# Mutating an antibody Fv against a DUF4248 protein

The target was a DUF4248 domain-containing protein from Prevotellaceae: MNVTKQHFVERRVMSKQELAHLYCPHSRSKGHAARDEFMDWVKRCTPLYVKLQELGYKPSLHSFTPKMVDYIFYYLGEPDGVGI

The starting Fv, numbered sequentially along each of VH and VL, was: VH: EVQLVESGGSVVQPGRALRLSCAASGITFSNFGVYWVRQAPGKGLEWLGYIRSSGGATYYADSVKGRFTISRDNSKNTLYLQMNSLRIEDTAVYYCAKRSGFSDETGNIDGVWGQGTTVTVSS VL: QSVLTQPRSVSGSPGQSVTISCTGTSSDIGAYDPVSWYQQHPGKAPKFMIYDADLRNSGVPDRFSGSKSGNTASLIISGLQAEDEADYYCSSFLNPMREVFGGGTQLTVL

The two are predicted to dock like this:
């Protein structure tokens, strides 16, 4: 096994809400849903949104597959709980 | 516009340490993971490691794990590479980079390489 | 250290097209792994050309294009110009934080 390929935890299915908390942990105004803010960011990143649709994303889904999560991290950067 | 500028390369003897810096401008540095790549004379590109936007996690190539440490100071828009126990095979031009695909809230996804700093390890 | 295979050199005449291939195993270039292409002139830093297999970085001319099929990515350069003479590297992102490079291809414009 190539050790350089294995120094982080495997990606898993993640919900829109879960990702929104990681990417949009904002403490400002209580009247705005973090999930909607996160999805607006995803949609503004046209290459990401197109790729997610190619991978099977539809607006009715509330979760992303592991490969979709990999592309979210590729385009938006991997979150670590501190604002983006 | 967006720039990454490396510094700190020099001629050093084997077994010594050296610290490289990479200064960022024209971007919100704290939004991006950044990485180091090196290129030995006449050779190809070798990925060395990566650090997340906040500095919370780092990743290293086997060739440098245990000897090199990547860190960042987001308040100074600066990335660092601490190189310990240098060997002759560490002789290279060292580049820092932000890859294409990291998007900020404005949708800017362009990648950028620094211009490089040269480290020569010789006795 | 290179896990991606590129031809050592390719050549073409001004105005023609060339294709540079980049081949890995399924673990190095899978169907969904992002692939990048870089141009490097002698003595200069690499320049981002293509990301995610077929998207151009800003300022890259339309004559540079990319594709991927199976475990092979391709850089296509049409309308060759003298300044395209350079080394070209591919890379694959095995995950968002880990990149592996091809060995590089020297393009000569004759």
């Amino acid at each position: 096994m190539n050790v350089t390929k294995q120094h982080f935890v495997e990606r898993r299915v993640m919900s829109k809400q879960e990702l929104a908390h990681l990417y949009c942990p904002h403490s400002r105004s209580k009247g705005h849903a973090a999930r909607d803010e996160f999805m607006d960011w995803v949609k503004r990143c046209t290459p990401l949104y197109v790729k997610l649709q190619e991978l099977g994303y539809k607006p009715s889904l509330h979760s992303f597959t592991p490969k979709m999560v990999d592309y979210i991290f590729y385009y938006l950067g991997e979150p670590d709980g501190v604002g983006i | 516009e967006v720039q990454l500028v490396e510094s700190g390369g020099s001629v050093v003897q084997p077994g010594r340490a050296l610290r490289l810096s990479c200064a960022a401008s024209g971007i919100t540095f704290s939004n991006f993971g950044v990485y180091w790549v090196r290129q030995a004379p006449g050779k190809g590109l070798e990925w060395l490691g990566y650090i997340r936007s906040s500095g919370g996690a780092t990743y290293y190539a086997d060739s440098v794990k245990g000897r090199f440490t990547i860190s960042r100071d987001n308040s100074k828009n600066t990335l660092y590479l601490q190189m310990n126990s240098l060997r002759i095979e560490d002789t290279a031009v060292y580049y820092c980079a932000k890859r294409s695909g990291f998007s900020d809230e404005t949708g800017n996804i362009d990648g950028v390489w620094g211009q490089g700093t040269t480290v020569t390890v010789s006795s | 250290q290179s896990v991606l295979t590129q031809p050592r050199s390719v050549s073409g005449s001004p105005g023609q097209s060339v294709t540079i291939s980049c081949t890995g195993t399924s673990s190095d270039i899978g169907a969904y792994d992002p692939v990048s292409w870089y141009q490097q002139h002698p003595g200069k830093a690499p320049k981002f050309m293509i990301y995610d297999a077929d998207l151009r970085n800003s300022g890259v001319p339309d004559r540079f294009s990319g594709s991927k099929s199976g475990n092979t990515a391709s850089l296509i350069i049409s309308g060759l110009q003298a300044e395209d003479e350079a080394d070209y590297y591919c890379s694959s992102f095995l995950n968002p934080m880990r990149e592996v490079f091809g060995g590089g291809t020297q393009l000569t414009v004759l």

All structures and effects on binding were computed from a model's assessment of the interface, not measured.

## The aromatic patch and nearby charges

The first trial made VH Y59T and VL F93Y in the starting design, the initial reference. VH Tyr59 had rested against target His7 and Phe8, and VL Phe93 against target Tyr74. After these mutations, the binder was predicted to bind about as before, and the reference stayed. In a shifted pose, the threonine only grazed target Thr4, while the new tyrosine still met target Tyr74. The VH ring thus seemed dispensable.

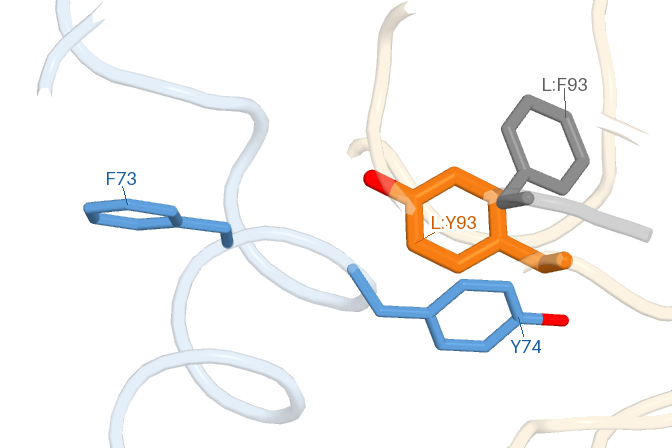
VL F93Y beside target Phe73 and Tyr74, with the old side chain gray, the new one orange and target residues blue. Throughout, dashed lines are the polar contacts of just the one model drawn; the text goes by what most predictions agree on, which may be fewer bonds.

Trial 2 combined VH F102L, VL S36L and VL L55P. The old residues had, respectively, contacted target Gly77, brushed Tyr74 and leaned on Pro47. The set was expected to lower affinity sharply and was dropped. No reliable pose emerged to show why.

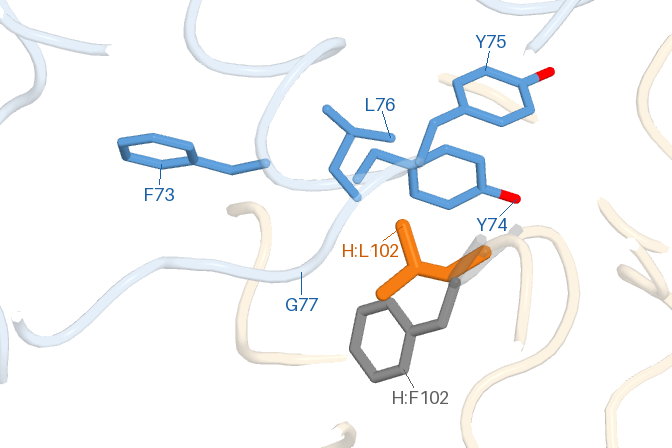
VH F102L overlaid on the reference pose, near target Tyr75, Leu76 and Gly77.

Trial 3 made VH R52S, VH R99K and VL D33G. VH Arg52 and VL Asp33 had formed salt bridges with target Glu78 and Lys67, and VH Arg99 had hydrogen-bonded to the backbone of target Tyr74. The mutations rendered the modelled binder far less potent at binding. Its placement was uncertain, but serine and glycine cannot supply the lost charges.

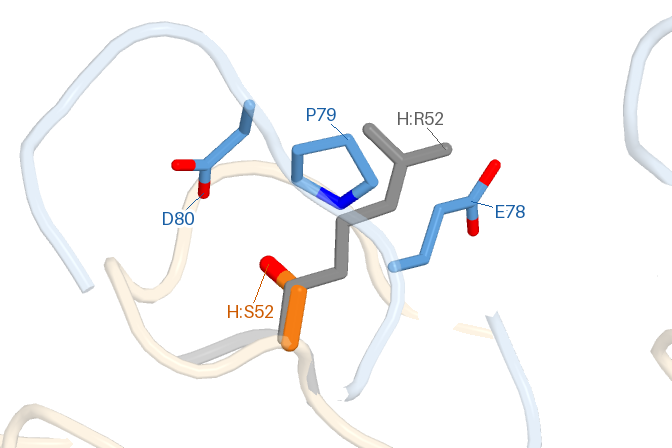
VH R52S overlaid on the reference pose, near target Glu78 and Asp80.

Trial 4 paired VH R99K with VL F93N, changing two residues that lay against target Tyr74. In the prediction, this variant performed worse than the reference. Its contacts were unresolved, though both replacements plausibly offered the target ring less flat surface.

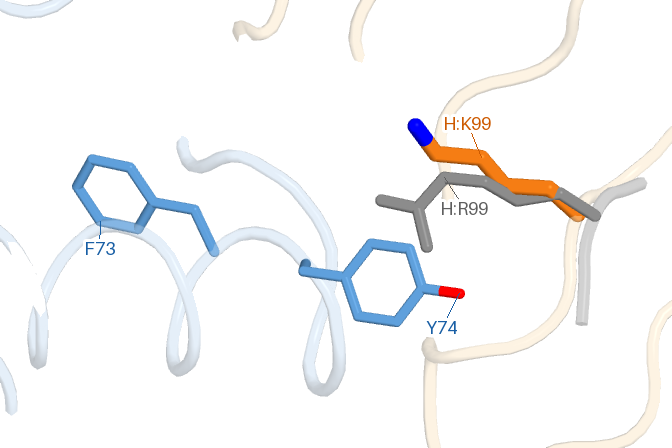
VH R99K beside target Phe73 and Tyr74.

Trial 5 built VL P34F and VL F93D into the reference, where both old residues touched target Tyr74 and the proline also met target Tyr71. This was predicted to be much the weaker binder. No dependable structure resulted; crowding by the phenylalanine or burial of the aspartate's charge could have been responsible.

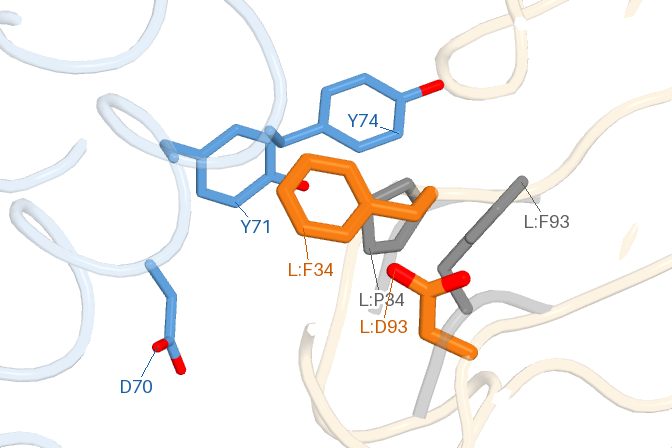
VL P34F and F93D overlaid on the reference pose, near target Asp70, Tyr71 and Tyr74.

## Around target Tyr75

Trial 6 tried VH G101S with VL D52N. The glycine had skimmed target Tyr74 through Leu76, while the aspartate had nestled against target Tyr75 and hydrogen-bonded to it. The calculation suggested that this variant might well bind far less tightly than the reference. Without a trustworthy pose, this trial alone implicated neither mutation over the other.

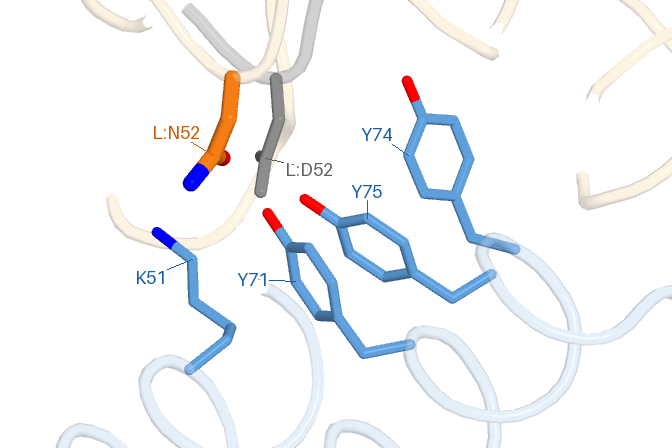
VL D52N overlaid on the reference pose, near target Lys51, Tyr71 and Tyr75.

Trial 7 combined VH S54T, VL Y32F and VL D52Q. VH Ser54 had hydrogen-bonded to target Asp80, VL Tyr32 had contacted target Leu55, Lys67 and Tyr71, and VL Asp52 had held target Tyr75. After these mutations, predicted binding was much looser. The geometry was unclear, but an amide had again replaced the acid at VL position 52.

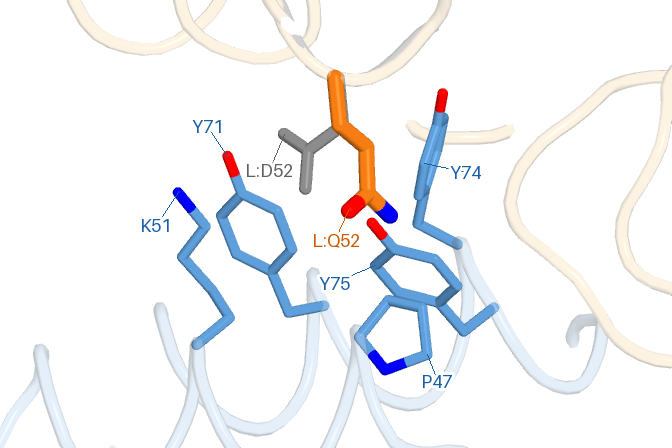
VL D52Q overlaid on the reference pose, near target Lys51, Tyr71 and Tyr75.

Trial 8 paired VL S27R, at a serine that scarcely reached target Lys5, with VL D52N, beside target Tyr75. The pair was expected to lower affinity greatly. It could not be placed reliably, but the recurring losses suggested that the aspartate's charge mattered.

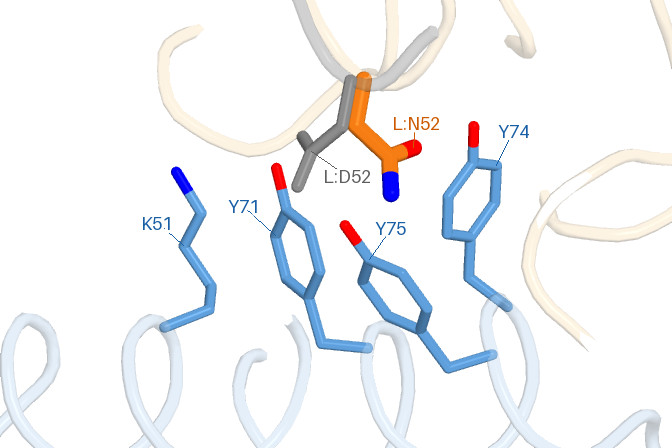
VL D52N superimposed on the reference pose, with target Lys51, Tyr71, Tyr74 and Tyr75.

Trial 9 made VH R52K, VL P34Y and VL Y51V. The arginine had paired with target Glu78, the proline had met target Tyr71 and Tyr74, and the framework tyrosine had lain against target Tyr75. These changes rendered the binder far less potent in predicted binding, leaving the starting design as the reference. No clear pose formed. Since lysine preserves charge, altered side-chain shapes were a plausible cause.

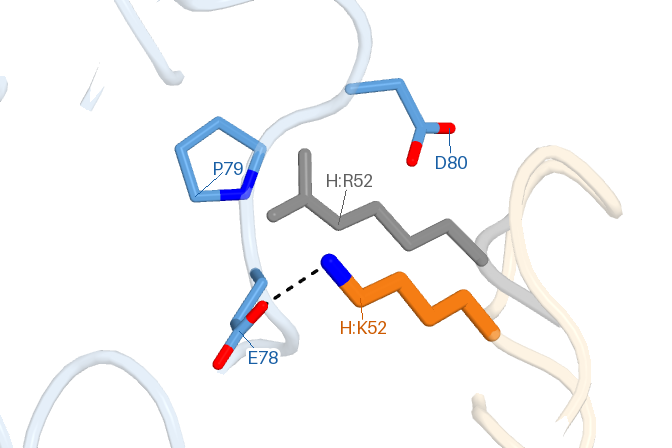
VH R52K beside target Glu78, Pro79 and Asp80.

## The CDR3 loops and target Glu78

Trial 10 introduced VH I109M and VL P96I. VH Ile109 had only brushed target Cys45 and Pro47, while VL Pro96 had sat against target Asp70 and Phe73. The variant performed better than the reference in the model and replaced it.

The pose shifted, bringing VH Met109 onto target Tyr74 and Tyr75, and VL Ile96 onto target Phe73 and Glu78. VH Tyr50 and the VH Ser53 backbone gained hydrogen bonds to target Glu78, while VH Ser54 and VH Arg99 lost bonds to target Asp80 and Tyr74. Flexible methionine suits aromatic surfaces, so better packing probably helped, although neither mutation was tested alone.

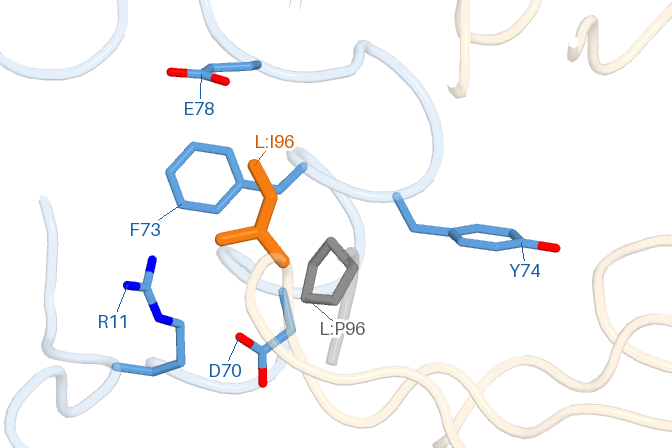
VL P96I beside target Asp70, Phe73 and Glu78.

Trial 11 built VH S53P and VH R99L into this new reference. The serine's backbone had bonded to target Glu78, while the arginine now only skimmed target Tyr74. The variant was computed to be a far weaker binder. Its pose was unsettled, but proline lacks a backbone NH and restricts loop shape, which may have disrupted that bond.

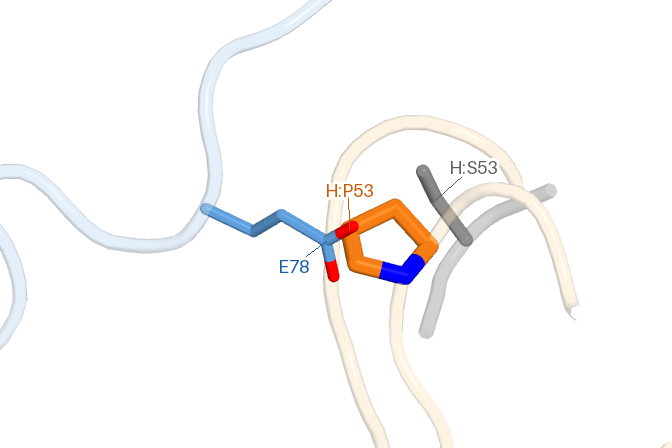
VH S53P overlaid on the reference pose, near target Glu78.

Trial 12 made P34I, F93W and M97H in VL. The proline had contacted target Tyr71 and Tyr74, the phenylalanine target Tyr74, and the methionine target Val9. As modelled, this variant might well bind much less tightly than the reference. Its contacts could not be established, though reshaping two neighbors of target Tyr74 may have spoiled their fit.

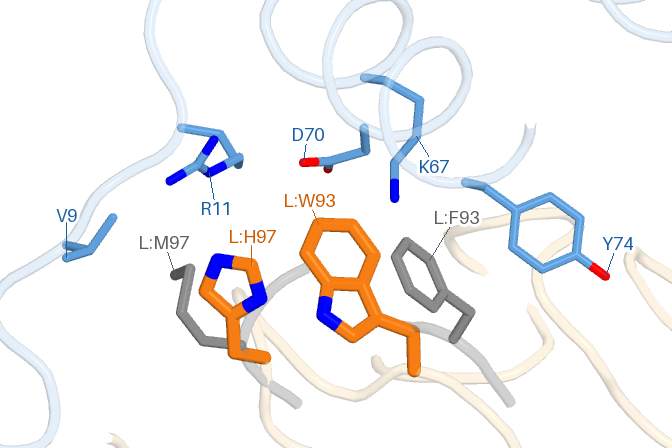
VL M97H and F93W overlaid on the reference pose, near target Val9, Arg11 and Tyr74.

## Target Tyr74 and the adjoining loop

Trial 13 combined VH Y50H, VL S36Y and VL L94A. VH Tyr50 had hydrogen-bonded to target Glu78; VL Ser36 had lightly touched target Tyr74, as VL Leu94 had target Lys67 and Asp70. After these mutations, the binder was predicted to bind far more loosely. No credible pose emerged, but tyrosine, like leucine earlier, may have put too much nonpolar bulk at VL position 36.

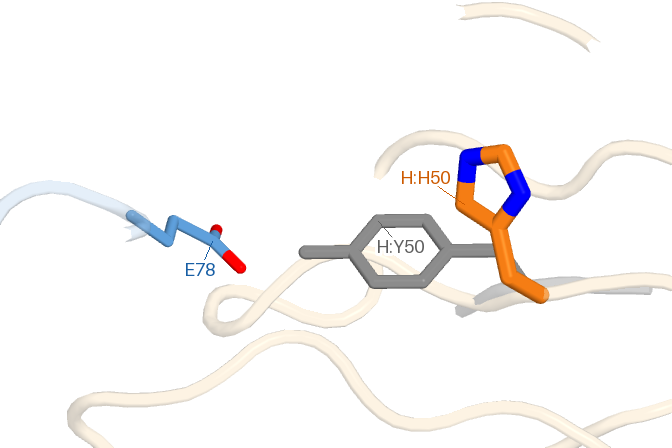
VH Y50H overlaid on the reference pose, near target Glu78.

Trial 14 made VH Y59D, VH F102P and VL L55D. VH Tyr59 had touched target Phe8, and VL Leu55 had grazed target Pro47 and Tyr75. VH Phe102 had covered target Cys45, Pro47 and Tyr75, bonding backbone to backbone with the last. The set was expected to reduce affinity severely. The structure was uncertain, though proline could have cost both the aromatic packing and the backbone bond.

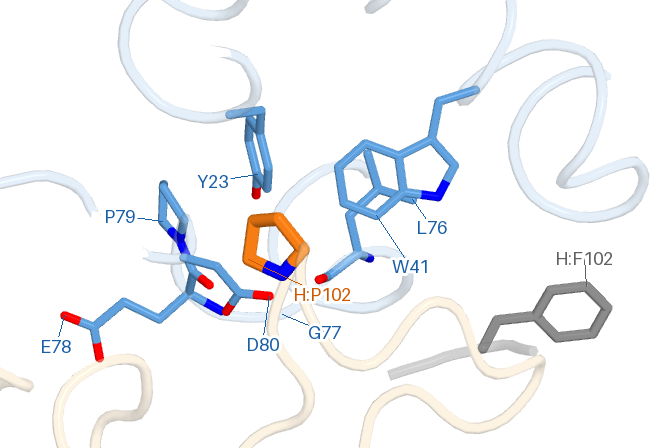
VH F102P overlaid on the reference pose, near target Trp41, Leu76 and Gly77.

Trial 15 made only VL S36N, at the serine just within reach of target Tyr74. This rendered the modelled binder more potent at binding, and it became the reference. VL Asn36 hydrogen-bonded to target Tyr74, while VH Tyr59 lost its packing against target Phe8. The slightly longer polar side chain apparently bridged a gap that serine could not.

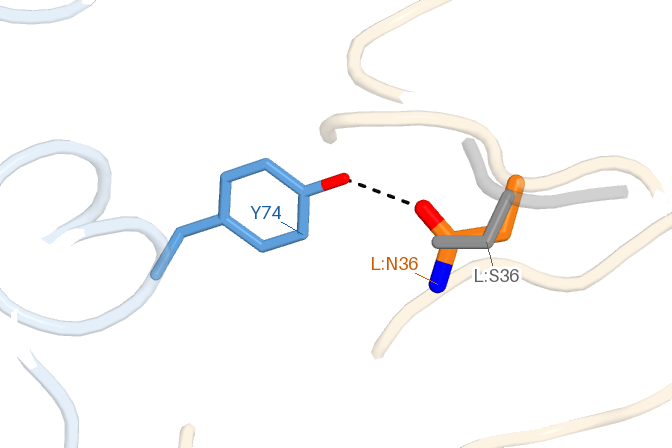
VL S36N beside target Tyr74.

Trial 16 combined VH S53A, VH G101Q and VL D28N. The serine had hydrogen-bonded to target Glu78 and Asp80, the glycine had brushed target Tyr75, and the aspartate had no lasting target contact. The variant outperformed the reference in the prediction, and all three mutations were carried forward.

In a shifted pose, VH Gln101 lay against target Leu76 and Gly77, the VH Ala53 backbone bonded to target Asp80, and VL Met97 regained contact with target Glu78. VL Asn28 remained unengaged. The glutamine may have filled unused space, but its contribution was not isolated.

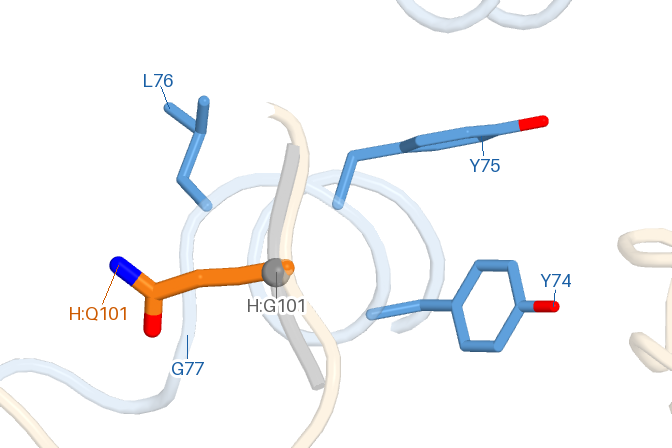
VH G101Q beside target Tyr75, Leu76 and Gly77.

Trial 17 built VL D52N alone into that reference, where the aspartate had a salt bridge to target Lys51 and hydrogen bonds to target Tyr71, Tyr75 and, through its backbone, Tyr74. The variant was predicted to be much the weaker binder and was discarded. It had no reliable pose, but asparagine nearly matches aspartate in size, pointing to lost charge and altered hydrogen bonding.

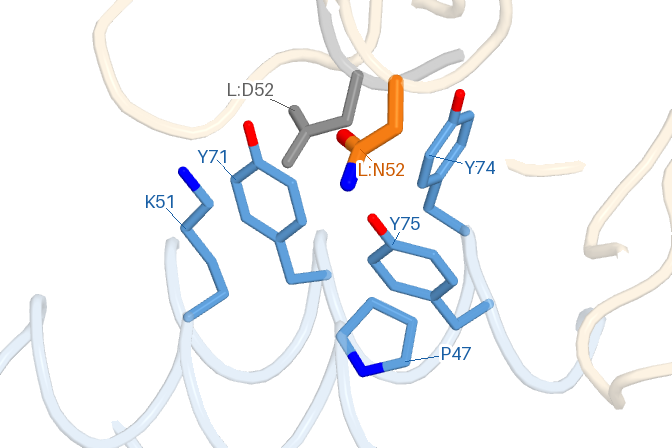
VL D52N overlaid on the reference pose, among target Lys51, Tyr71, Tyr74 and Tyr75.

## The whole interface

The best design came from trial 16, carrying S53A, G101Q and I109M in VH and D28N, S36N and P96I in VL. It was predicted to bind far better than the start, with moderate confidence in its modelled interface.

Its sequence was: VH: EVQLVESGGSVVQPGRALRLSCAASGITFSNFGVYWVRQAPGKGLEWLGYIRASGGATYYADSVKGRFTISRDNSKNTLYLQMNSLRIEDTAVYYCAKRSQFSDETGNMDGVWGQGTTVTVSS VL: QSVLTQPRSVSGSPGQSVTISCTGTSSNIGAYDPVNWYQQHPGKAPKFMIYDADLRNSGVPDRFSGSKSGNTASLIISGLQAEDEADYYCSSFLNIMREVFGGGTQLTVL

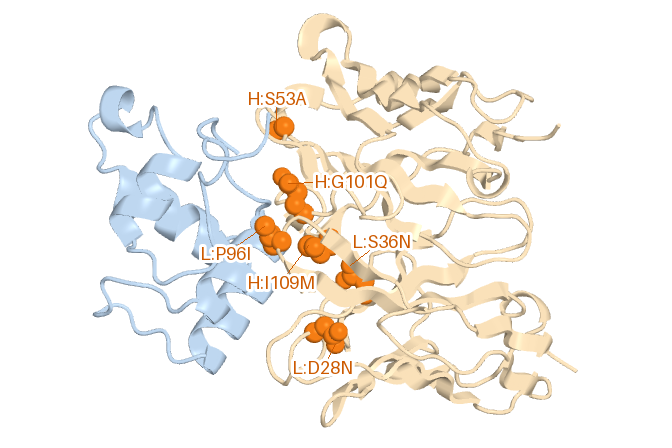
The final complex, with the target pale blue, the binder pale orange and side chains that differ from the start as orange spheres.

The predictions favored a binder that surrounded target Tyr71, Tyr74 and Tyr75 with both polar and nonpolar partners. Single mutations gave the clearest evidence, supporting aspartate at VL position 52 and asparagine at VL position 36. Grouped mutations suggested keeping compact VL Pro34, aromatic VL Tyr51 and VH Phe102, hydrophobic VH Met109 and VL Ile96, and phenylalanine or tyrosine at VL position 93. Around this core, the favored design set VH Gln101 against the target loop and paired VH Arg52, VH Asp104 and VL Asp33 with target Glu78, Arg44 and Lys67, respectively.

Above all, the predictions disfavored neutralizing VL Asp52. Less certainly, since these changes came in combinations, they argued against removing other salt bridges, enlarging VL Pro34, placing leucine or tyrosine at VL position 36, and putting proline where the VH backbone bonded to the target.